# Antibody variants against a YolD-like family protein

The target is a YolD-like family protein from Flavobacteriales.

Target sequence: MKTTTLAGTPTLIQKEDIPNLRFPKEPLQRSKDEQSILRKTLRDSMVLGNIHHRKIRIVFQDEEGIKEVRTTIWAADDRFIVLKKGVSIPVDRVVEITF

Starting antibody Fv, with heavy chain (HC) and light chain (LC) each numbered sequentially: VH: EVQLVQSGAEVKKPGSSVKVSCKASGYTFTDSVIHWVRQAPGQGLEWIGEIIVEDDEIKYNQKFKDRATLTVDKSTSTAYMELSSLRSEDTAVYYCARQPQWIEYLALDVWGQGTLVTVSS VL: DIQMTQSPSSVSASVGDRVTITCKASQSIRNVLAWYQQKPGKSPKLLIYKTGNLQSGVPSRFSDSGSGTDFTLTISSLQPEDFATYFCQQSFDYPYTFGGGTKVEIK

Predicted starting complex, target first:
């Protein structure tokens, strides 16, 4: 399946609003290279974020469209990113991470 | 224009305390981390600590942990550094400096003008 | 603490010269290093952050390189306003620490 490219800017939300979102079970399509880059970015963000508690930008796609959150990554594994206050986003639904 | 403006020079006796203020303007104060750094005469720069303005989260250099107190007043966009039990080796210029709260900017992009604190008997 | 060793302590140079300053960390700081310029009686000014990122308004004659423990700042063609003291700083881990400084003077 082709990656769904959304027109316009991601909708900025607060991390406290993420539990109200619904995520499709289908993972976003990524190449092996894109997946590798994402895993490295998460690892680096987690290391520096855990030390300094600084913010990053996470863009992700729920059932309604492209959203972003600006917060601290607390933890991540192959399936979930855990943000400050214990809120999580499925890794499969992440579009990009920027600093 | 983004600015950090510090309080004026102070002359202190050993054993006393000093409190330096740092007034921020030209940006949203809660979007930043305020650091304190000092520079003794003829010496390099020494990091004292930081305070994340949004959360009041503080990290101290262990060298200063028992003597330094960092605070912020969000209503006046002002940061404070208090150093107690002063000794002559605390004579230095004390700087406040801003770091944006983004991980990309693990650096001090705006500095106050410095506050000379002289400790002598 | 991560110690930052900066060399040389001073450089005598002429306008137009290429100047290189080194900074060594006692352990890996990845690329989390900043460079500052300080003129007499003034506060430090950020030049470069997180190795390779030139601060807005800083001339392109300033560049840096490095990763891990060994870093350099280069001024490709020294200008009169560049005579100052330069400091590196690691911000990888607490406490943040600075190099001892390099004074760039007129020859």
């Amino acid at each position: 399946m082709k990656t769904t490219t959304l027109a316009g800017t991601p909708t900025l939300i607060q991390k406290e609003d993420i539990p109200n979102l619904r995520f499709p079970k289908e993972p976003l399509q990524r190449s092996k290279d894109e997946q590798s880059i994402l895993r490295k970015t998460l690892r680096d963000s987690m290391v520096l974020g855990n030390i300094h508690h600084r913010k990053i930008r996470i863009v992700f796609q729920d059932e309604e469209g492209i959203k972003e959150v600006r917060t601290t990554i607390w933890a991540a594994d192959d399936r979930f990113i855990v943000l400050k206050k214990g809120v999580s986003i499925p890794v499969d639904r992440v579009v990009e991470i920027t600093f | 224009e983004v600015q950090l403006v510090q309080s004026g020079a102070e002359v202190k006796k050993p054993g006393s305390s000093v409190k330096v203020s740092c007034k921020a303007s030209g940006y949203t104060f809660t979007d930043s981390v305020i650091h304190w750094v000092r520079q003794a005469p003829g010496q390099g720069l020494e990091w004292i600590g930081e305070i994340i303005v949004e959360d009041d989260e503080i990290k101290y250099n262990q060298k200063f942990k028992d003597r330094a107190t960092l605070t912020v007043d969000k209503s006046t966009s002002t940061a404070y550094m208090e150093l107690s039990s002063l000794r002559s080796e605390d004579t230095a210029v004390y700087y406040c400096a801003r770091q944006p709260q983004w991980i990309e900017y693990l650096a001090l992009d705006v500095w106050g003008q410095g506050t000379l604190v002289t400790v002598s008997s | 603490d991560i110690q930052m060793t900066q060399s040389p302590s001073s450089v005598s140079a002429s306008v137009g010269d290429r100047v290189t300053i080194t900074c060594k960390a006692s352990q890996s700081i990845r690329n989390v290093l900043a460079w500052y310029q300080q003129k007499p009686g003034k506060s430090p000014k950020l030049l470069i952050y997180k190795t390779g990122n030139l601060q807005s308004g800083v001339p392109s004659r300033f560049s840096d390189s490095g990763s891990g423990t060994d870093f350099t700042l280069t001024i490709s063609s020294l200008q009169p306003e560049d005579f100052a003291t330069y400091f590196c700083q690691q911000s990888f881990d607490y406490p943040y620490t600075f190099g001892g400084g390099t004074k760039v003077e007129i020859k």

Every structure and binding outcome described here is a computational prediction rather than a measurement.

## 1. HC Q101Y

HC Q101Y, placed in the starting design, seems unfavorable to predicted binding. HC Gln101, in CDR-H3, rests against target Lys55, and their backbones share a hydrogen bond. With tyrosine there, no reliable binding pose emerges, possibly because the ring is too bulky for this spot. The starting design remains the parent, the best design so far and the basis for the next variant.

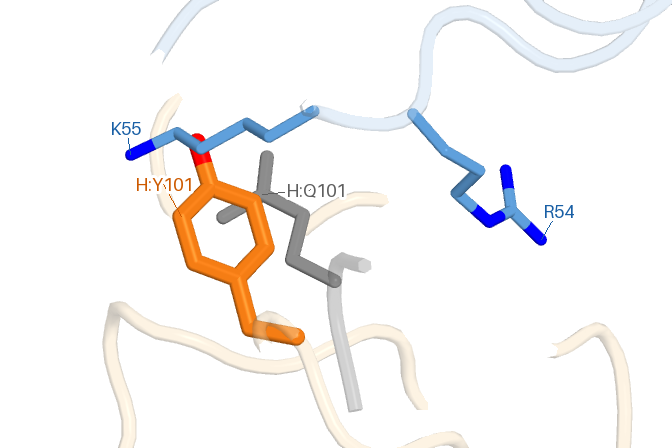
HC Q101Y is overlaid on the parent's pose, with the old side chain in gray, the new one in orange, and target Arg54 and Lys55 in blue. Here and below, any dashes link polar atoms that lie close in one sampled model; only those that persist from model to model count as bonds in the text.

## 2. HC V33I/I52L

Relative to the parent, HC V33I/I52L is predicted to bind worse. HC Val33 in CDR-H1 lies against target Arg54, while HC Ile52 in CDR-H2 only grazes target His52, His53 and Arg54. Both substitutions stay hydrophobic, which suggests a problem of shape, but the complex is too uncertain to show one, and neither can be blamed individually. Both are dropped.

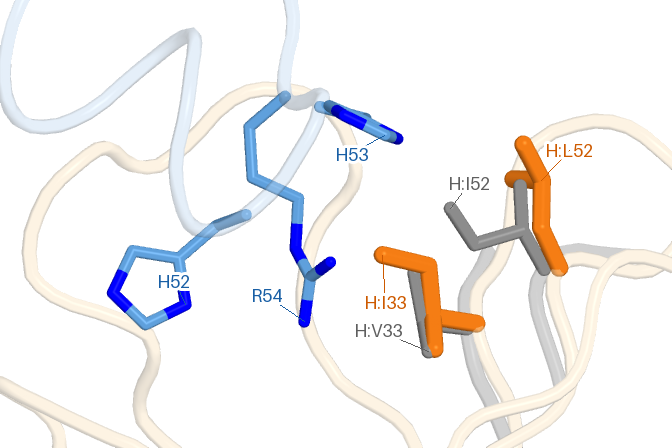
HC V33I/I52L is overlaid on the parent's pose beside target His52, His53 and Arg54.

## 3. LC S91Y/Y94R

The thing to know about LC S91Y/Y94R is that it weakens the predicted interaction. In the parent's CDR-L3, the LC Ser91 backbone hydrogen-bonds to target His52. LC Tyr94 bonds to the same histidine and nestles against it and target Ile51. The variant cannot be placed with confidence. Crowding at position 91 or loss of the ring at 94 could be responsible, and the parent stays.

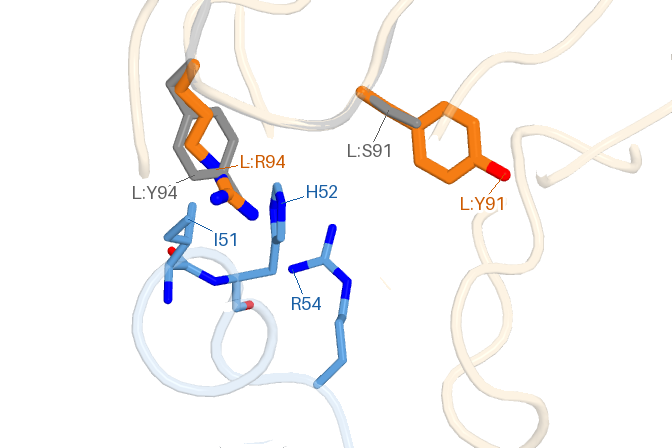
LC S91Y/Y94R is overlaid on the parent's pose near target Ile51, His52 and Arg54.

## 4. HC E54D

Should HC E54D be made, recognition of the target is expected to deteriorate. HC Glu54 in CDR-H2 forms a salt bridge with target Lys55. Aspartate keeps the charge but is one methylene shorter, so it may struggle to reach the lysine, although there is no dependable pose to confirm this. Glutamate is retained.

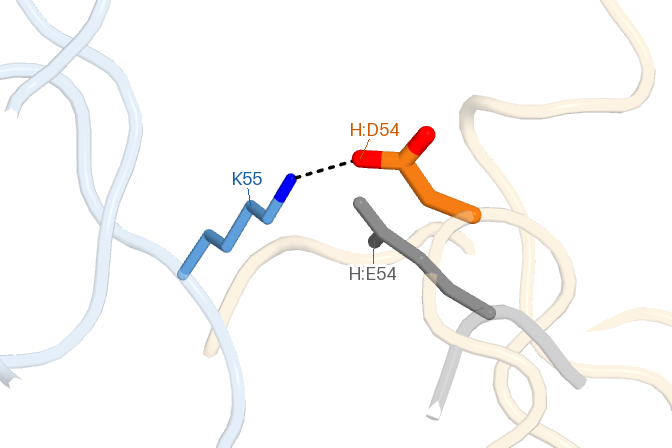
HC E54D is shown with target Lys55.

## 5. HC I52D

HC I52D likely disfavors complex formation, according to the prediction. HC Ile52 makes only glancing contact with target His52, His53 and Arg54, and the variant's placement is uncertain, so contacts explain little. One possibility is that another negative charge sits poorly in a loop already rich in acidic residues. The parent is unchanged.

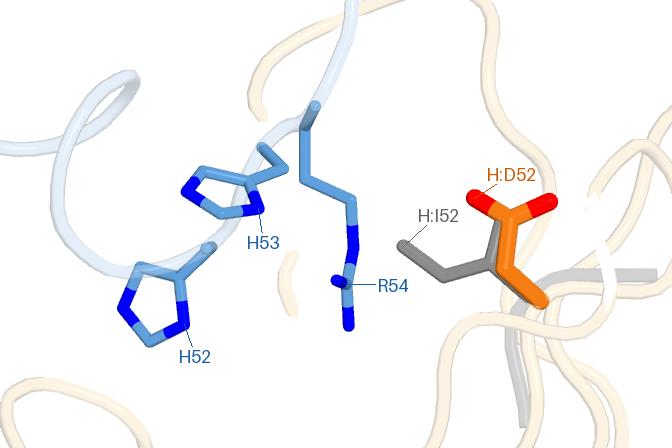
HC I52D is overlaid on the parent's pose next to target His52, His53 and Arg54.

## 6. HC W102L

When HC W102L is introduced into the parent, predicted binding is greatly improved. HC Trp102 in CDR-H3 lies against target Lys55, Ile56 and Arg70. Leucine keeps the lysine and arginine contacts and gives up the isoleucine, while nearby HC Glu104 gains contact with target Thr98. The smaller hydrophobic side chain may let the loop settle more comfortably, so that a better fit outweighs the lost contact. This variant becomes the parent.

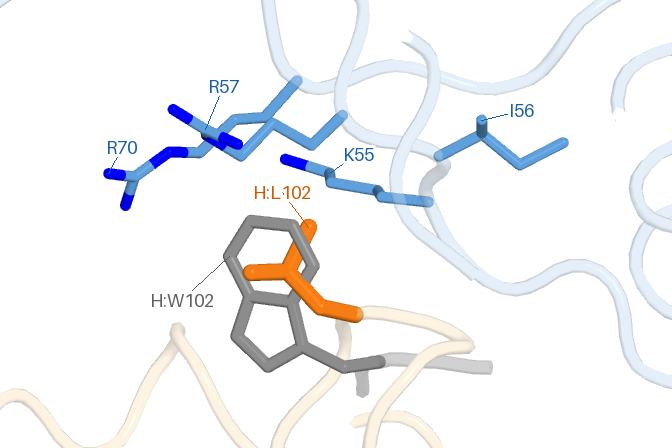
HC W102L is shown among target Lys55, Ile56, Arg57 and Arg70.

## 7. HC Q99D/E104W

It seems that HC Q99D/E104W is highly unfavorable to predicted binding. In CDR-H3, HC Asp99 replaces glutamine's hydrogen bond to target Arg54 with a salt bridge. HC Glu104 touches target Thr98 and Phe99, whereas its tryptophan replacement lies against target Asp44 and Ser45.

Elsewhere, HC Leu102 loses target Lys55 and Arg70, HC Leu106 gains target Arg54, and LC Arg30 and Phe92 gain target Val47. The pattern suggests a costly rearrangement of the loop, though the two substitutions' effects cannot be separated. Neither is kept.

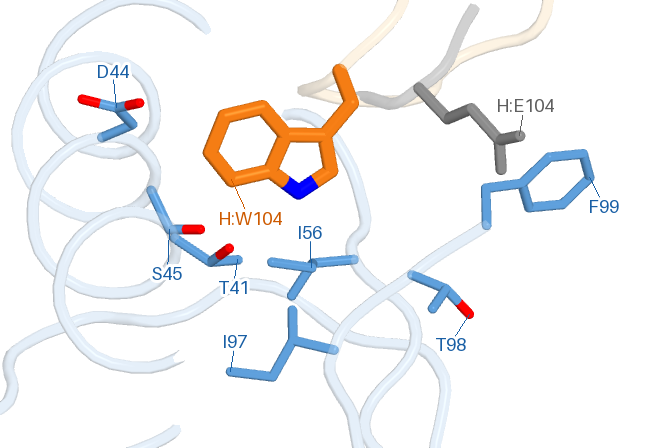
The HC E104W substitution is shown with target residues including Asp44, Ser45, Thr98 and Phe99.

## 8. HC I103F

Compared with the parent, HC I103F is expected to bind far worse. HC Ile103 in CDR-H3 fits among target Leu48, His52, Arg54, Ile56 and Phe99, with a main-chain hydrogen bond to target Lys55. Phenylalanine preserves all of these except the Ile56 contact, but HC Leu106 and LC Val32 both lose touch with target Leu48. A flat ring may wedge apart a site that suits a compact, branched side chain. Isoleucine stays.

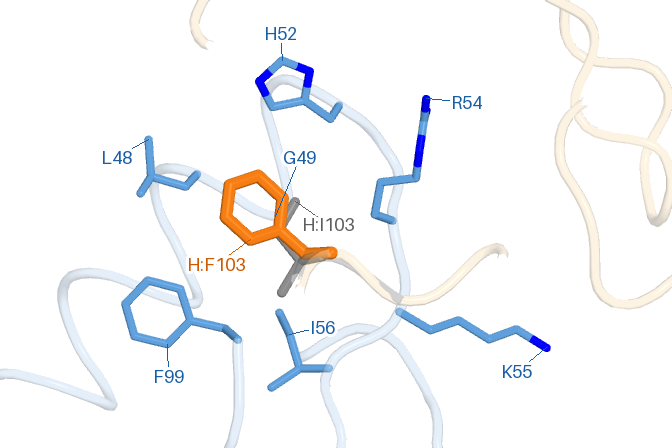
HC I103F is shown with target residues including Leu48, His52, Arg54, Ile56 and Phe99.

## 9. HC Q99E

The main point about HC Q99E is that it strengthens the modelled interaction. Where glutamine offers target Arg54 a hydrogen bond, glutamate forms a salt bridge and lies against the arginine. LC Tyr94 and Tyr96 also gain hydrogen bonds to that arginine, and LC Arg30 picks up target Val47. Adding a complementary charge while keeping glutamine's length plausibly holds the arginine where several partners can reach it. This variant is the new parent.

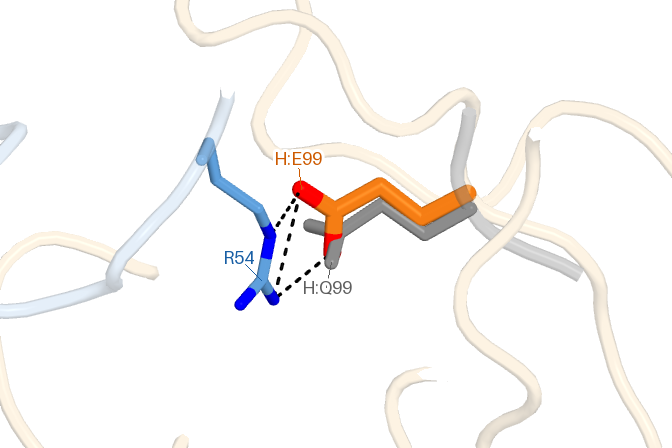
HC Q99E is shown with target Arg54.

## 10. HC V33Y/LC R30S

Should HC V33Y/LC R30S be made, predicted recognition deteriorates sharply. HC Tyr33 keeps valine's contact with target Arg54 and adds a hydrogen bond to the target His53 backbone. In CDR-L1, LC Ser30 makes no lasting contact, giving up arginine's salt bridge to target Asp44 and its packing with target Val47.

New hydrogen bonds join HC Gln101 to target Lys55 and LC Lys50 to the backbone of target Phe99, which HC Ile103 also contacts. However, HC Glu57 loses its packing with target His53, and target His52 loses its HC Ile103 contact and LC Tyr96 hydrogen bond. Either the missing salt bridge or the added bulk could be the cause, and the pair is discarded.

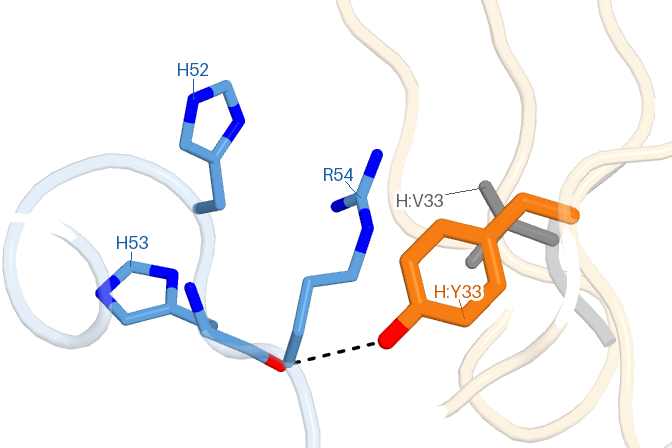
The HC V33Y substitution is shown with target His52, His53 and Arg54.

## 11. HC I103E/L106F

HC I103E/L106F is predicted to disfavor complex formation strongly. In the parent, HC Ile103 and Leu106 both cover target Leu48 and His52, and the isoleucine also reaches target Arg54 and Ile56. The variant yields no trustworthy pose. Burying a charge beside hydrophobic residues is usually costly, and a larger ring may add crowding, but either explanation is an inference. The parent stands.

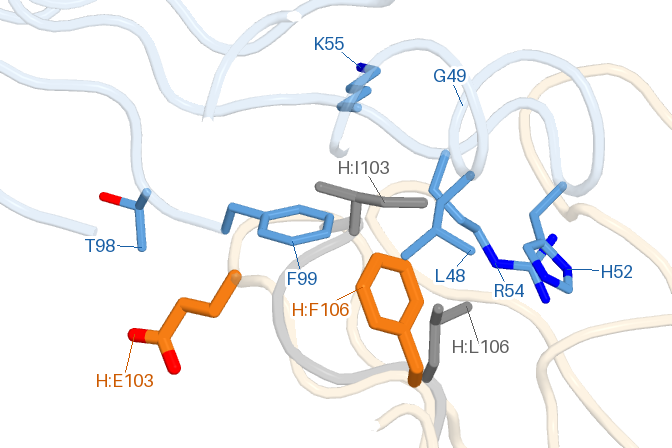
HC I103E/L106F is overlaid on the parent's pose with target residues including Leu48, His52, Arg54 and Phe99.

## 12. HC L106T

When HC L106T is introduced, computed binding is greatly weakened. The leucine extends from CDR-H3 to target Leu48 and His52 on a helix, and with threonine the complex is no longer modelled reliably. A shorter, more polar side chain probably covers this surface poorly. Leucine is kept.

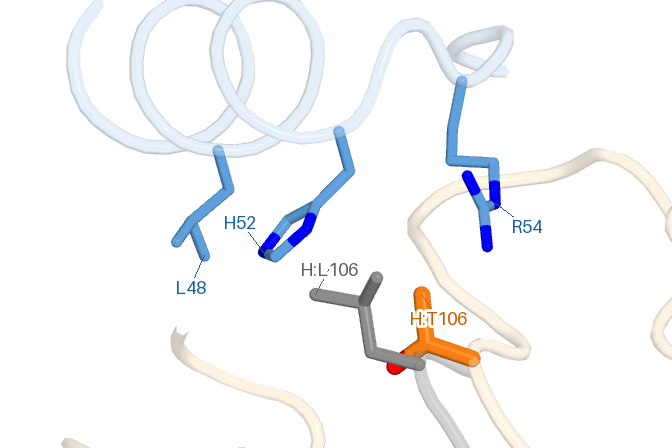
HC L106T is shown with target Leu48, His52 and Arg54.

## 13. LC S91T

LC S91T, placed in the parent, seems inconsequential for predicted binding. The hydrogen bond to target His52 survives, presumably because it comes from the backbone. Some contacts disappear at no clear cost: HC Leu106 with target Leu48, LC Arg30 with target Val47, and the LC Tyr94 hydrogen bond to target His52. With no advantage to threonine, the parent keeps serine.

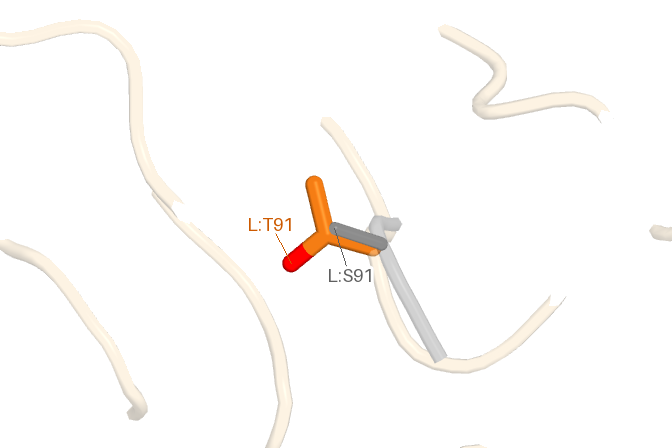
LC S91T is shown with no target residue near enough to draw.

## 14. HC I52Q/Q101N

Relative to the parent, HC I52Q/Q101N is predicted to bind better. HC Gln52, like isoleucine before it, only brushes target His52, His53 and Arg54. HC Asn101 still touches target Lys55 and adds contact with target Arg54. It also hydrogen-bonds to the lysine's backbone, replacing the earlier bond between the two backbones. HC Leu106 loses contact with target Leu48.

The shorter amide may fit better at HC 101, or a neutral polar residue may suit HC 52, but neither is tested alone. Both pass into the new parent.

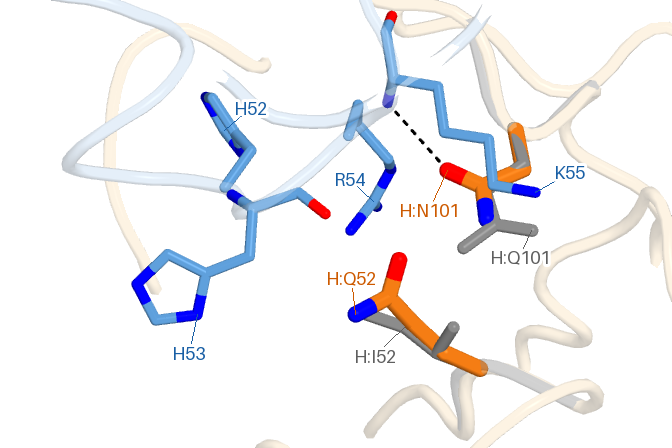
HC I52Q/Q101N is shown with target His52, His53, Arg54 and Lys55.

## 15. HC E57N

The thing to know about HC E57N is that it leaves the predicted interaction about as strong as before. HC Glu57 in CDR-H2 touches and hydrogen-bonds to target His53, whereas asparagine has no persistent target contact. That bond may be worth little, perhaps because water can satisfy the same groups. The substitution is not carried forward.

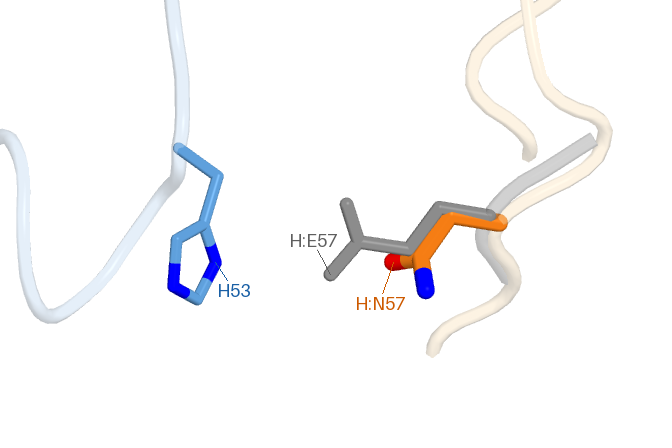
HC E57N is shown with target His53.

## 16. LC K50E

Should LC K50E be made, recognition is expected to deteriorate severely. LC Lys50 in CDR-L2 leans on target Phe99. Glutamate finds no steady partner, and HC Asn101 also loses its packing with target Lys55. Because Phe99 ends the target sequence as modelled, its terminal carboxylate might repel the new negative charge, though the contacts do not establish this. Lysine stays.

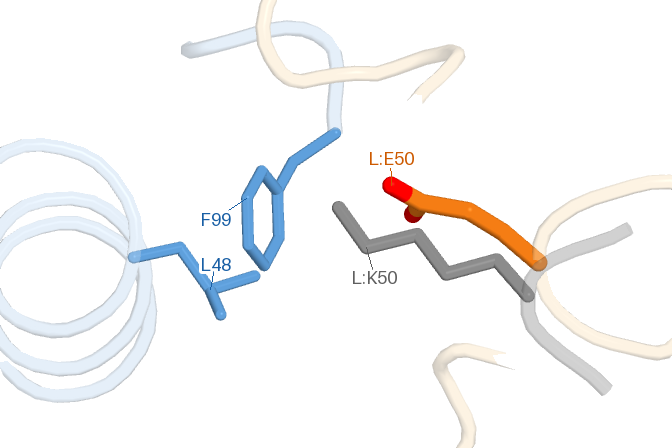
LC K50E is shown with target Leu48 and Phe99.

## The best design and what the target favors

The best design carries HC I52Q/Q99E/Q101N/W102L with an unchanged LC. Its interface is modelled with confidence, and it is predicted to bind far better than the starting design.

Final sequence: VH: EVQLVQSGAEVKKPGSSVKVSCKASGYTFTDSVIHWVRQAPGQGLEWIGEIQVEDDEIKYNQKFKDRATLTVDKSTSTAYMELSSLRSEDTAVYYCAREPNLIEYLALDVWGQGTLVTVSS VL: DIQMTQSPSSVSASVGDRVTITCKASQSIRNVLAWYQQKPGKSPKLLIYKTGNLQSGVPSRFSDSGSGTDFTLTISSLQPEDFATYFCQQSFDYPYTFGGGTKVEIK

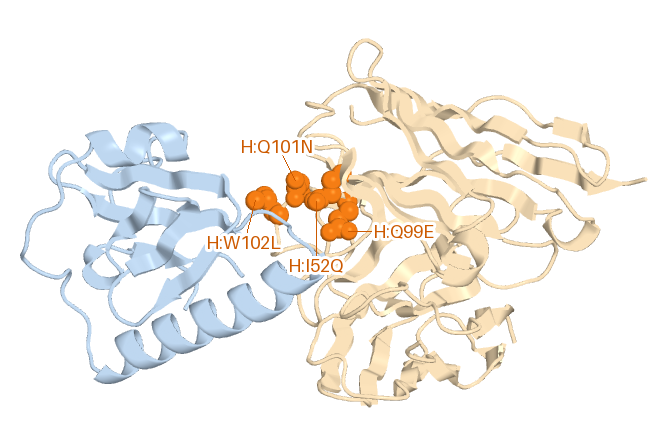
The whole final complex is shown with the target in pale blue, the binder in pale orange, and side chains that differ from the start as orange spheres.

The predictions favor acidic side chains with enough reach opposite the target's basic loop: HC Glu50 and Glu99 for target Arg54, and HC Glu54 for target Lys55. Beside them, they favor moderately sized aliphatic residues in CDR-H3. HC Leu102 does much better than tryptophan against target Lys55 and Arg70, HC Ile103 fits among target Leu48, His52, Arg54 and Ile56, and HC Leu106 covers target His52. The neutral amides HC Gln52 and Asn101 are favored as a pair.

On the LC, the preferred design surrounds target His52 with hydrogen bonds from Tyr94, Tyr96 and the backbones of Ser91 and Phe92. It also keeps LC Arg30 paired with target Asp44 and LC Lys50 against target Phe99. Threonine at LC 91 and asparagine at HC 57 are each tolerated.

The predictions argue against tyrosine at HC 101, phenylalanine at HC 103, threonine at HC 106, aspartate at HC 52 or 54, and charge reversal at LC 50. Larger residues at HC 33, 104 and 106, a ring at LC 91, aspartate at HC 99, a charge at HC 103, and replacement of LC Arg30 or Tyr94 appear only in unfavorable pairs, so the case against each is less certain.